# A minibinder on the helical face of an HPt domain

The surface our binder covers is mostly helical, a strip of hydrophobic side chains bordered by charged ones. It belongs to an HPt domain-containing protein from Alphaproteobacteria. Every structure and binding effect we discuss is computed, and nothing has been measured.

Target sequence: MANPNSAQSYEEMIAQAEAAVASLRGAYRQQLTEDVAALVDIWAKLEPEAPDATLDEVHSLAHNVKGQGGSFGYDLVTSIGASLCDYLRSGHRVSARELDIVHAHLKLLKLVSDNDVSGTGGEMGERIVEKLRALTS

Starting binder, 72 residues: MKKFENYSKKEKKEIKRREKIQKLFLFYIIYLDLIIYAIDKTKNSKGGEKKYLKLSKNLKDYEKKYEAWKKQ

Predicted starting complex, target first:
């Protein structure tokens, strides 16, 4: 007779926890979509002769992308954000090459966000991370 | 081994989604390789920025083909 509802209460707590995680993951996906849209809009306003303000805004959003994805299993997104963040931190002279490197990261973030690529993206995602490493070295 | 026609409607949709993503990644890897190549060919040469801009026109052409392919 002791705790006749313990198994049902336990299942209800697990279901509530699972629902809370799903809700948080949904909020993350929405935030990622908004951050990517903002990055696209910011890049559309780029003045190639005076890129610094645009690159500062991109760096700020890249930091958010880097920091938020790991908790929800978006490892590839996190890796792309980290690569971009590290690249922008290094203080390169900015010419067409450097702008194309940044733009390639942004297009990749859009690609993975639009297609809801979670996890590492598998073998192809790992190849992409290797290419980003080569691109920024 | 389960044949494609025997998967549920939901499973078939996920298989097609994964195949699309795989193709998108393959084309994007080629795009990244073209950028890496252009940078490598120009990074330490005199007039390298002008040479890069010339090579980068080919990158723009590839990107246009990729975007057209995505819409099929």
């Amino acid at each position: 007779m002791a705790n006749p509802n313990s198994a049902q209460s336990y299942e209800e707590m697990i279901a509530q926890a699972e629902a809370a995680v799903a809700s948080l993951r949904g909020a993350y996906r929405q935030q990622l979509t908004e951050d990517v849209a903002a990055l696209v809009d910011i890049w559309a306003k780029l003045e190639p002769e005076a890129p610094d303000a645009t690159l500062d805004e991109v760096h700020s959003l890249a930091h958010n992308v880097k920091g938020q994805g790991g908790s929800f299993g978006y490892d590839l997104v996190t890796s792309i954000g980290a690569s971009l963040c590290d690249y922008l931190r290094s203080g390169h002279r900015v010419s067409a090459r450097e702008l194309d490197i940044v733009h390639a990261h942004l297009k990749l973030l859009k690609l993975v966000s639009d297609n809801d690529v979670s996890g590492t993206g598998g073998e192809m995602g790992e190849r992409i991370v290797e290419k980003l490493r080569a691109l920024t070295s | 081994m389960k044949k494609f026609e025997n998967y549920s409607k939901k499973e078939k949709k996920e298989i097609k989604r994964r195949e699309k993503i795989q193709k998108l990644f393959l084309f994007y890897i080629i795009y990244l390789d073209l950028i890496i190549y252009a940078i490598d060919k120009t990074k330490n040469s005199k007039g390298g920025e002008k040479k890069y801009l010339k090579l980068s026109k080919n990158l723009k052409d590839y990107e246009k083909k990729y975007e057209a392919w995505k819409k099929q």

The binder's first helix lies along target L108, L111, M124, I128 and L135. Its second helix meets target R97, D100 and K107. Each candidate is made from the running best and compared with it, and replacements always refer to the binder.

## 1. Y28→Q/E63→K

Predicted binding stays about level. On helix 1, glutamine still touches target L108 and L111 but loses tyrosine's hydrogen bond to the A104 backbone. On helix 2, a salt bridge to target K107 becomes a like-charge encounter. Both original interactions seem dispensable, and we keep the starting design.

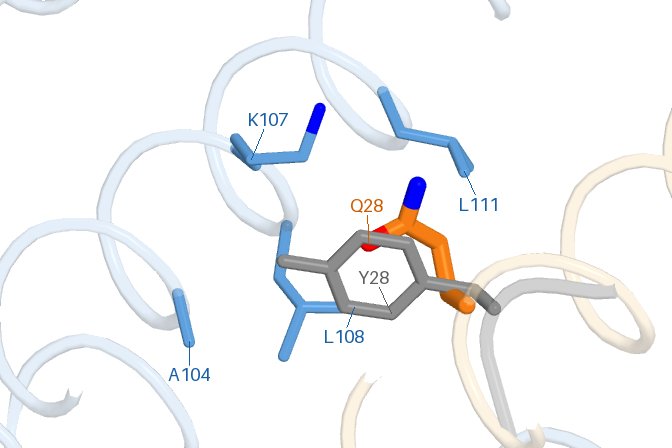
Y28→Q beside target A104, K107, L108 and L111, with the old side chain gray, the new one orange and the target blue. Only one of the repeated predictions is pictured each time, with dashes for its possible hydrogen bonds; a bond that most other predictions lack is treated as absent in the text.

## 2. F25→W/Y28→N

The calculation has no clear preference here. Tryptophan keeps most of phenylalanine's hydrophobic neighbors, apart from target V112, while asparagine gives up A104 and K107. Binder R17 loses its backbone hydrogen bonds, but E67 gains a salt bridge to target K107, perhaps compensating.

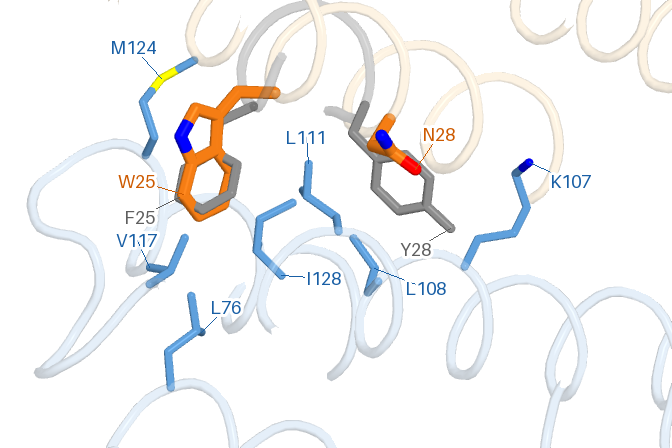
F25→W/Y28→N with target L76, K107, L111, M124 and I128.

## 3. I29→R

This replacement is predicted to be neutral. Isoleucine on helix 1 lies against target M124, R127, I128 and K131, whereas arginine retains only K131. New contacts, such as binder L32 with target L132, may offset that.

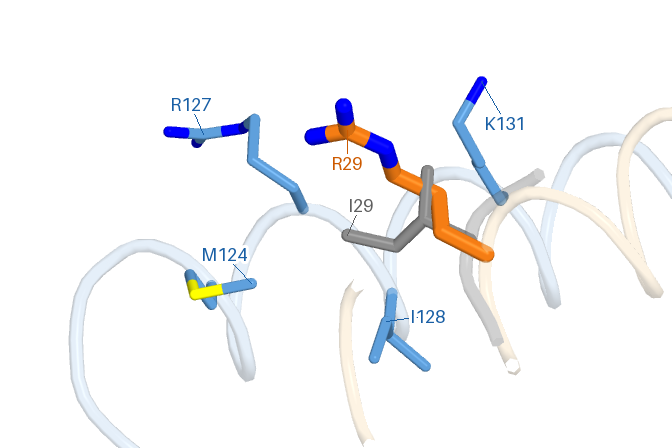
I29→R with target M124, R127, I128 and K131.

## 4. Y52→W

Again, predicted binding holds steady. Either ring, projecting from helix 2, rests against target A96 and R97 and hydrogen-bonds to D100, so tryptophan apparently does the same job.

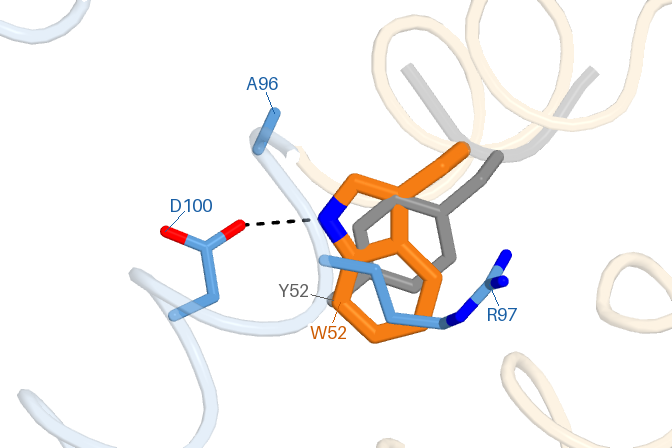
Y52→W with target A96, R97 and D100.

## 5. K60→E

Reversing this charge makes little computed difference. Neither side chain at this helix 2 position holds a lasting contact with the target, which probably explains why.

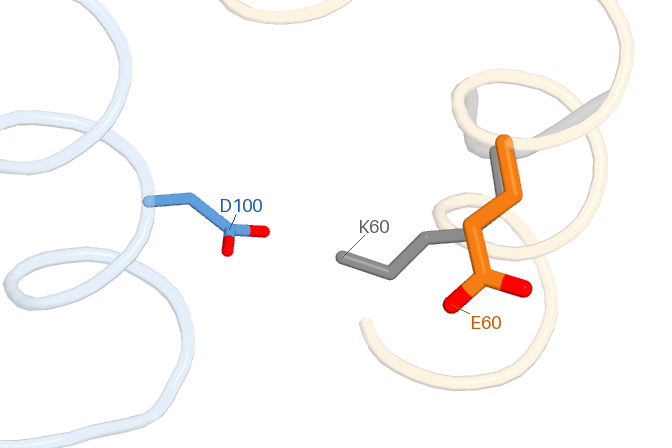
K60→E near target D100.

## 6. Y31→K

We see neither a predicted gain nor a loss. Tyrosine on helix 1 leans against target K107 and hydrogen-bonds to it, while lysine finds no stable partner. Binder S56 and K60 now engage target D100, possibly making up the difference.

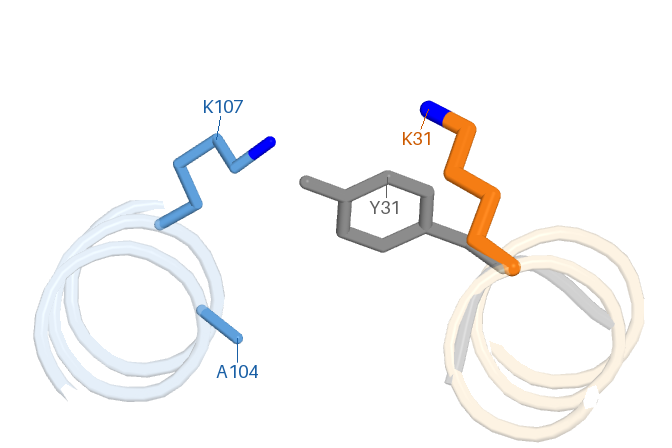
Y31→K with target A104 and K107.

## 7. Q22→D/F25→Y

This pair is predicted to impair binding. Position 22 only grazes target M124, before and after. Tyrosine at 25 loses target V112, V117 and G125, and binder Y28 and Y31 lose their hydrogen bonds. A hydroxyl may suit this greasy patch poorly, although we cannot separate the two replacements.

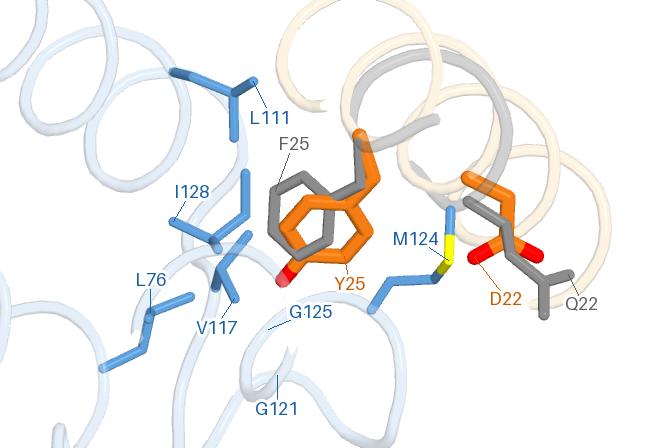
Q22→D/F25→Y with target L76, L111, V117, M124 and I128.

## 8. L24→A/D33→Q

The result is a large predicted loss, and the binder can no longer be placed reliably. On helix 1, L24 covers target L111 and D33 forms a salt bridge with K131. Shortening one and neutralizing the other plausibly removes support, but either could be responsible.

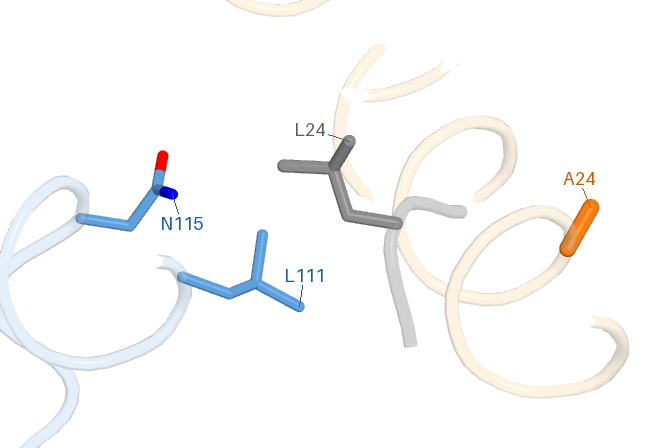
L24→A, overlaid on the earlier pose, with target L111 and N115.

## 9. E49→A

Alanine leaves the prediction essentially unchanged. The glutamate on helix 2 merely brushes target R93 and S95 through R97, so its removal presumably costs little.

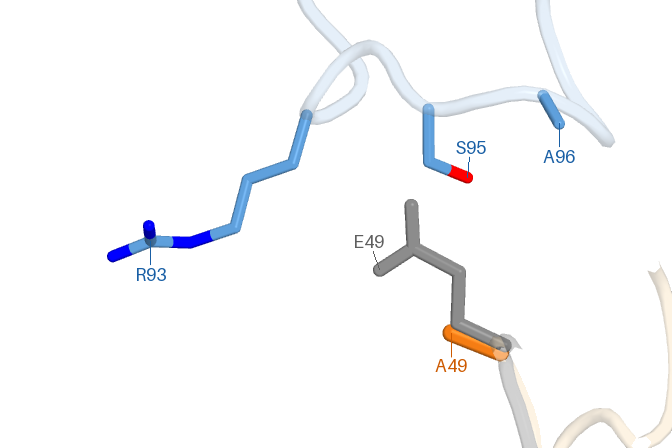
E49→A with target R93, S95 and A96.

## 10. L32→R/E63→Y

The calculation strongly disfavors this candidate and finds no convincing binding arrangement. L32, on helix 1, touches target K131, and arginine would bring positive charge beside that lysine and nearby leucines. Tyrosine cannot preserve E63's salt bridge to target K107. Since candidate 1 tolerates losing that bridge, arginine is the likelier cause, though it is never tested alone.

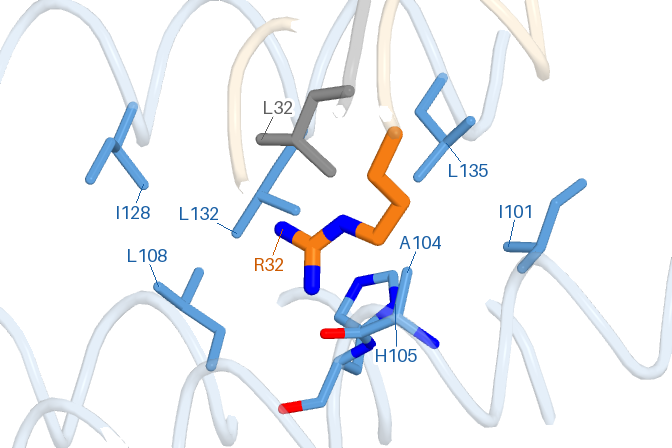
L32→R, overlaid on the earlier pose, with target I101, L108, I128, L132 and L135.

## 11. R17→L

Computed binding is much as before. Leucine on helix 1 cannot make arginine's hydrogen bonds to the backbone of target N115 and D116. Binder L32 gains target L108 and L132, which may balance the loss.

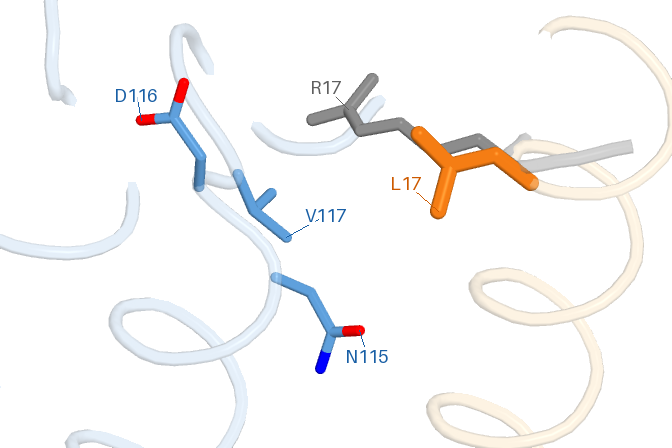
R17→L with target N115, D116 and V117.

## 12. F25→W

On its own, tryptophan brings a predicted loss. It reaches target G121 but abandons L111 and V112, suggesting an awkward fit for the larger ring. Recall that it is tolerated in candidate 2, where the smaller N28 may leave it room.

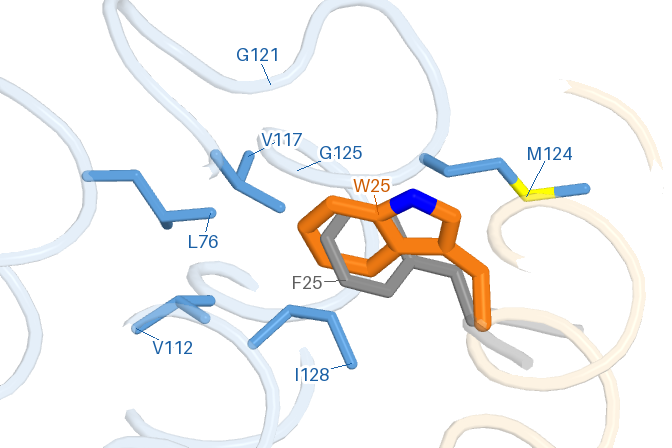
F25→W with target L76, V112, V117, G121, M124 and I128.

## 13. E49→N

The predicted effect is negligible. Like glutamate, asparagine only skims target S95, A96 and R97, consistent with a position at the rim. The starting design remains the running best.

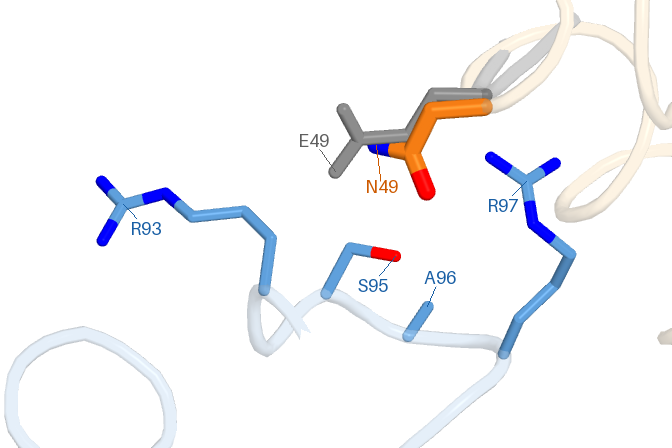
E49→N with target R93, S95, A96 and R97.

## 14. F25→M

Methionine is predicted to improve binding. It touches target G121, M124 and I128, giving up phenylalanine's reach to L76, L111 and V112. Binder Y28 and Y31 lose their hydrogen bonds, while L32 settles against target L108 and L132. That shift also appears in candidates 7 and 11 without benefit, so contacts alone do not explain the gain. Perhaps a flexible chain fits more comfortably than a ring. This becomes the running best.

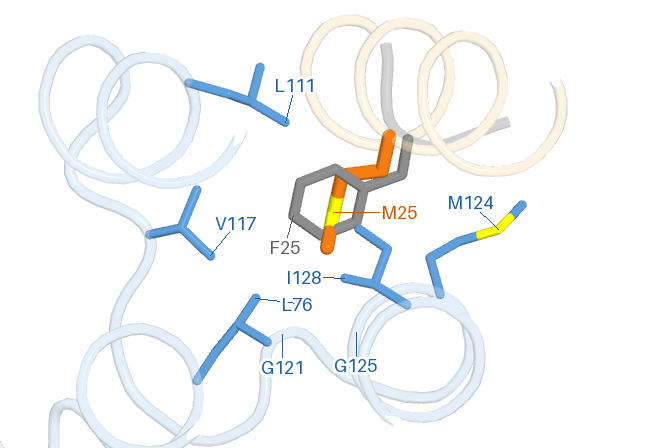
F25→M with target L76, L111, G121, M124 and I128.

## 15. Y28→M/K60→R

Together these give a predicted gain. Methionine keeps tyrosine's contacts with target K107, L108 and L111, and arginine forms a salt bridge to D100 where lysine has no steady partner. Binder I35 and L59 also meet target D100, and E67 pairs with K107. Closer engagement of helix 2 may help, but neither replacement can take sole credit. We carry both forward with M25.

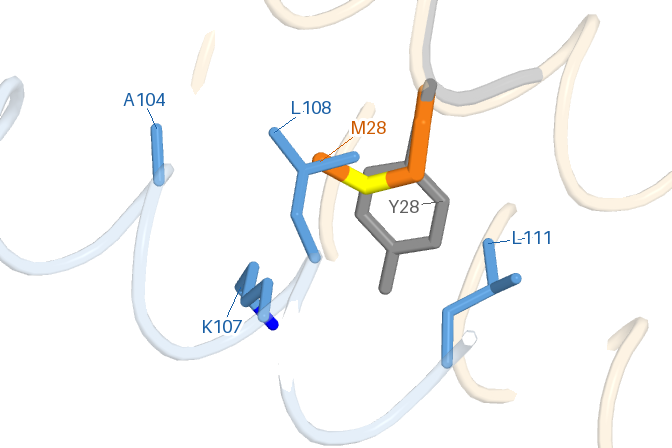
Y28→M with target A104, K107, L108 and L111.

## 16. I29→A/I36→V

The calculation rates this level with the running best. Alanine trades target M124, R127 and I128 for K131, while valine, further along helix 1, keeps L135 and exchanges K131 for A134. Full isoleucine bulk seems unnecessary at these positions. We leave the running best unchanged.

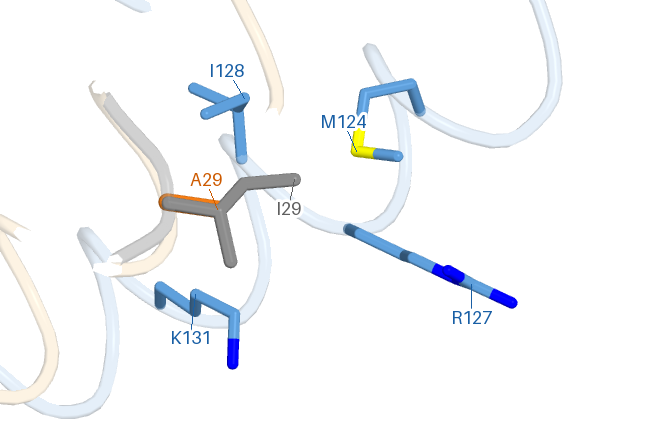
I29→A with target M124, R127, I128 and K131.

## 17. I21→Y/L59→D

This combination is predicted to impair binding severely. Tyrosine on helix 1 adds target L111 to isoleucine's contacts with N115 and V117, but binder R17 loses its hydrogen bonds. On helix 2, aspartate loses leucine's contact with target D100. Repulsion between the acids is plausible, as is crowding by the ring, and we cannot tell which matters.

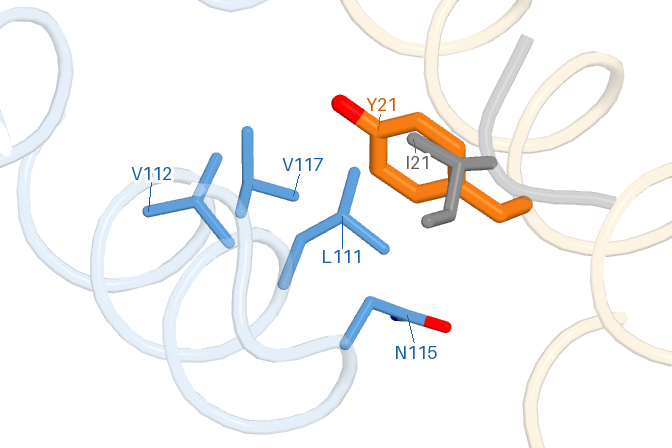
I21→Y with target L111, V112, N115 and V117.

## 18. E49→I/E67→D

Predicted binding shows no clear change. Isoleucine makes firmer contact with target S95 and R97, and aspartate on helix 2 preserves glutamate's salt bridge to K107. Binder L59 slips off target D100, perhaps canceling any benefit. Neither replacement is kept.

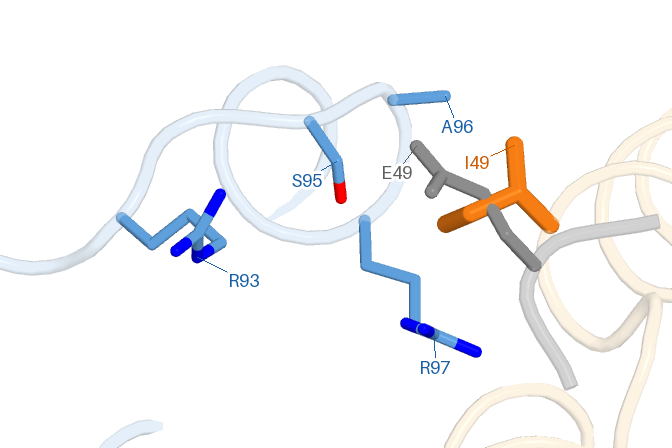
E49→I with target R93, S95, A96 and R97.

## What this target wants

The best design overall is candidate 15, carrying F25→M/Y28→M/K60→R. It shows a large predicted gain over the start, with a confidently modelled interface.

Final binder: MKKFENYSKKEKKEIKRREKIQKLMLFMIIYLDLIIYAIDKTKNSKGGEKKYLKLSKNLRDYEKKYEAWKKQ

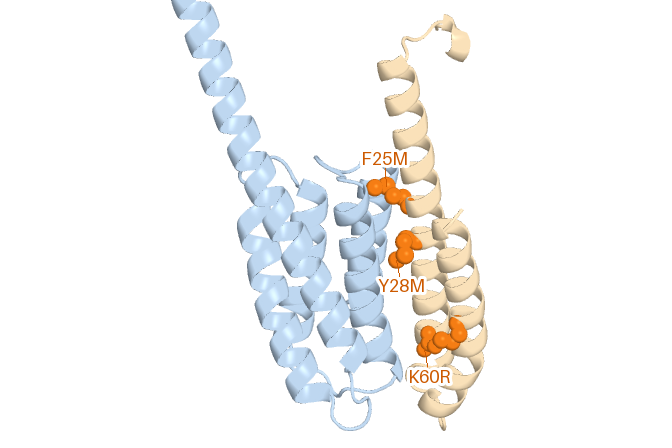
The final complex, with the target pale blue, the binder pale orange and side chains that differ from the start as orange spheres.

The predictions favor a hydrophobic face on helix 1, with binder L24, M25, M28 and L32 covering target L108, L111, M124, I128 and L132, flanked by I21, I35, I36 and I39. The clearest preference is at 25, where methionine outperforms phenylalanine and tryptophan alone does worse.

Around that core, the favored design matches charges: binder D33 with target K131, R60 with D100, and E63 and E67 with K107. Position 52 accepts either tyrosine or tryptophan beside target D100, while 17, 29, 31 and 49 tolerate quite different side chains.

The calculations argue against tyrosine at 21 or 25, arginine at 32, aspartate at 59, and trimming L24 while neutralizing D33. Each of those warnings comes from paired replacements, so the individual causes remain uncertain.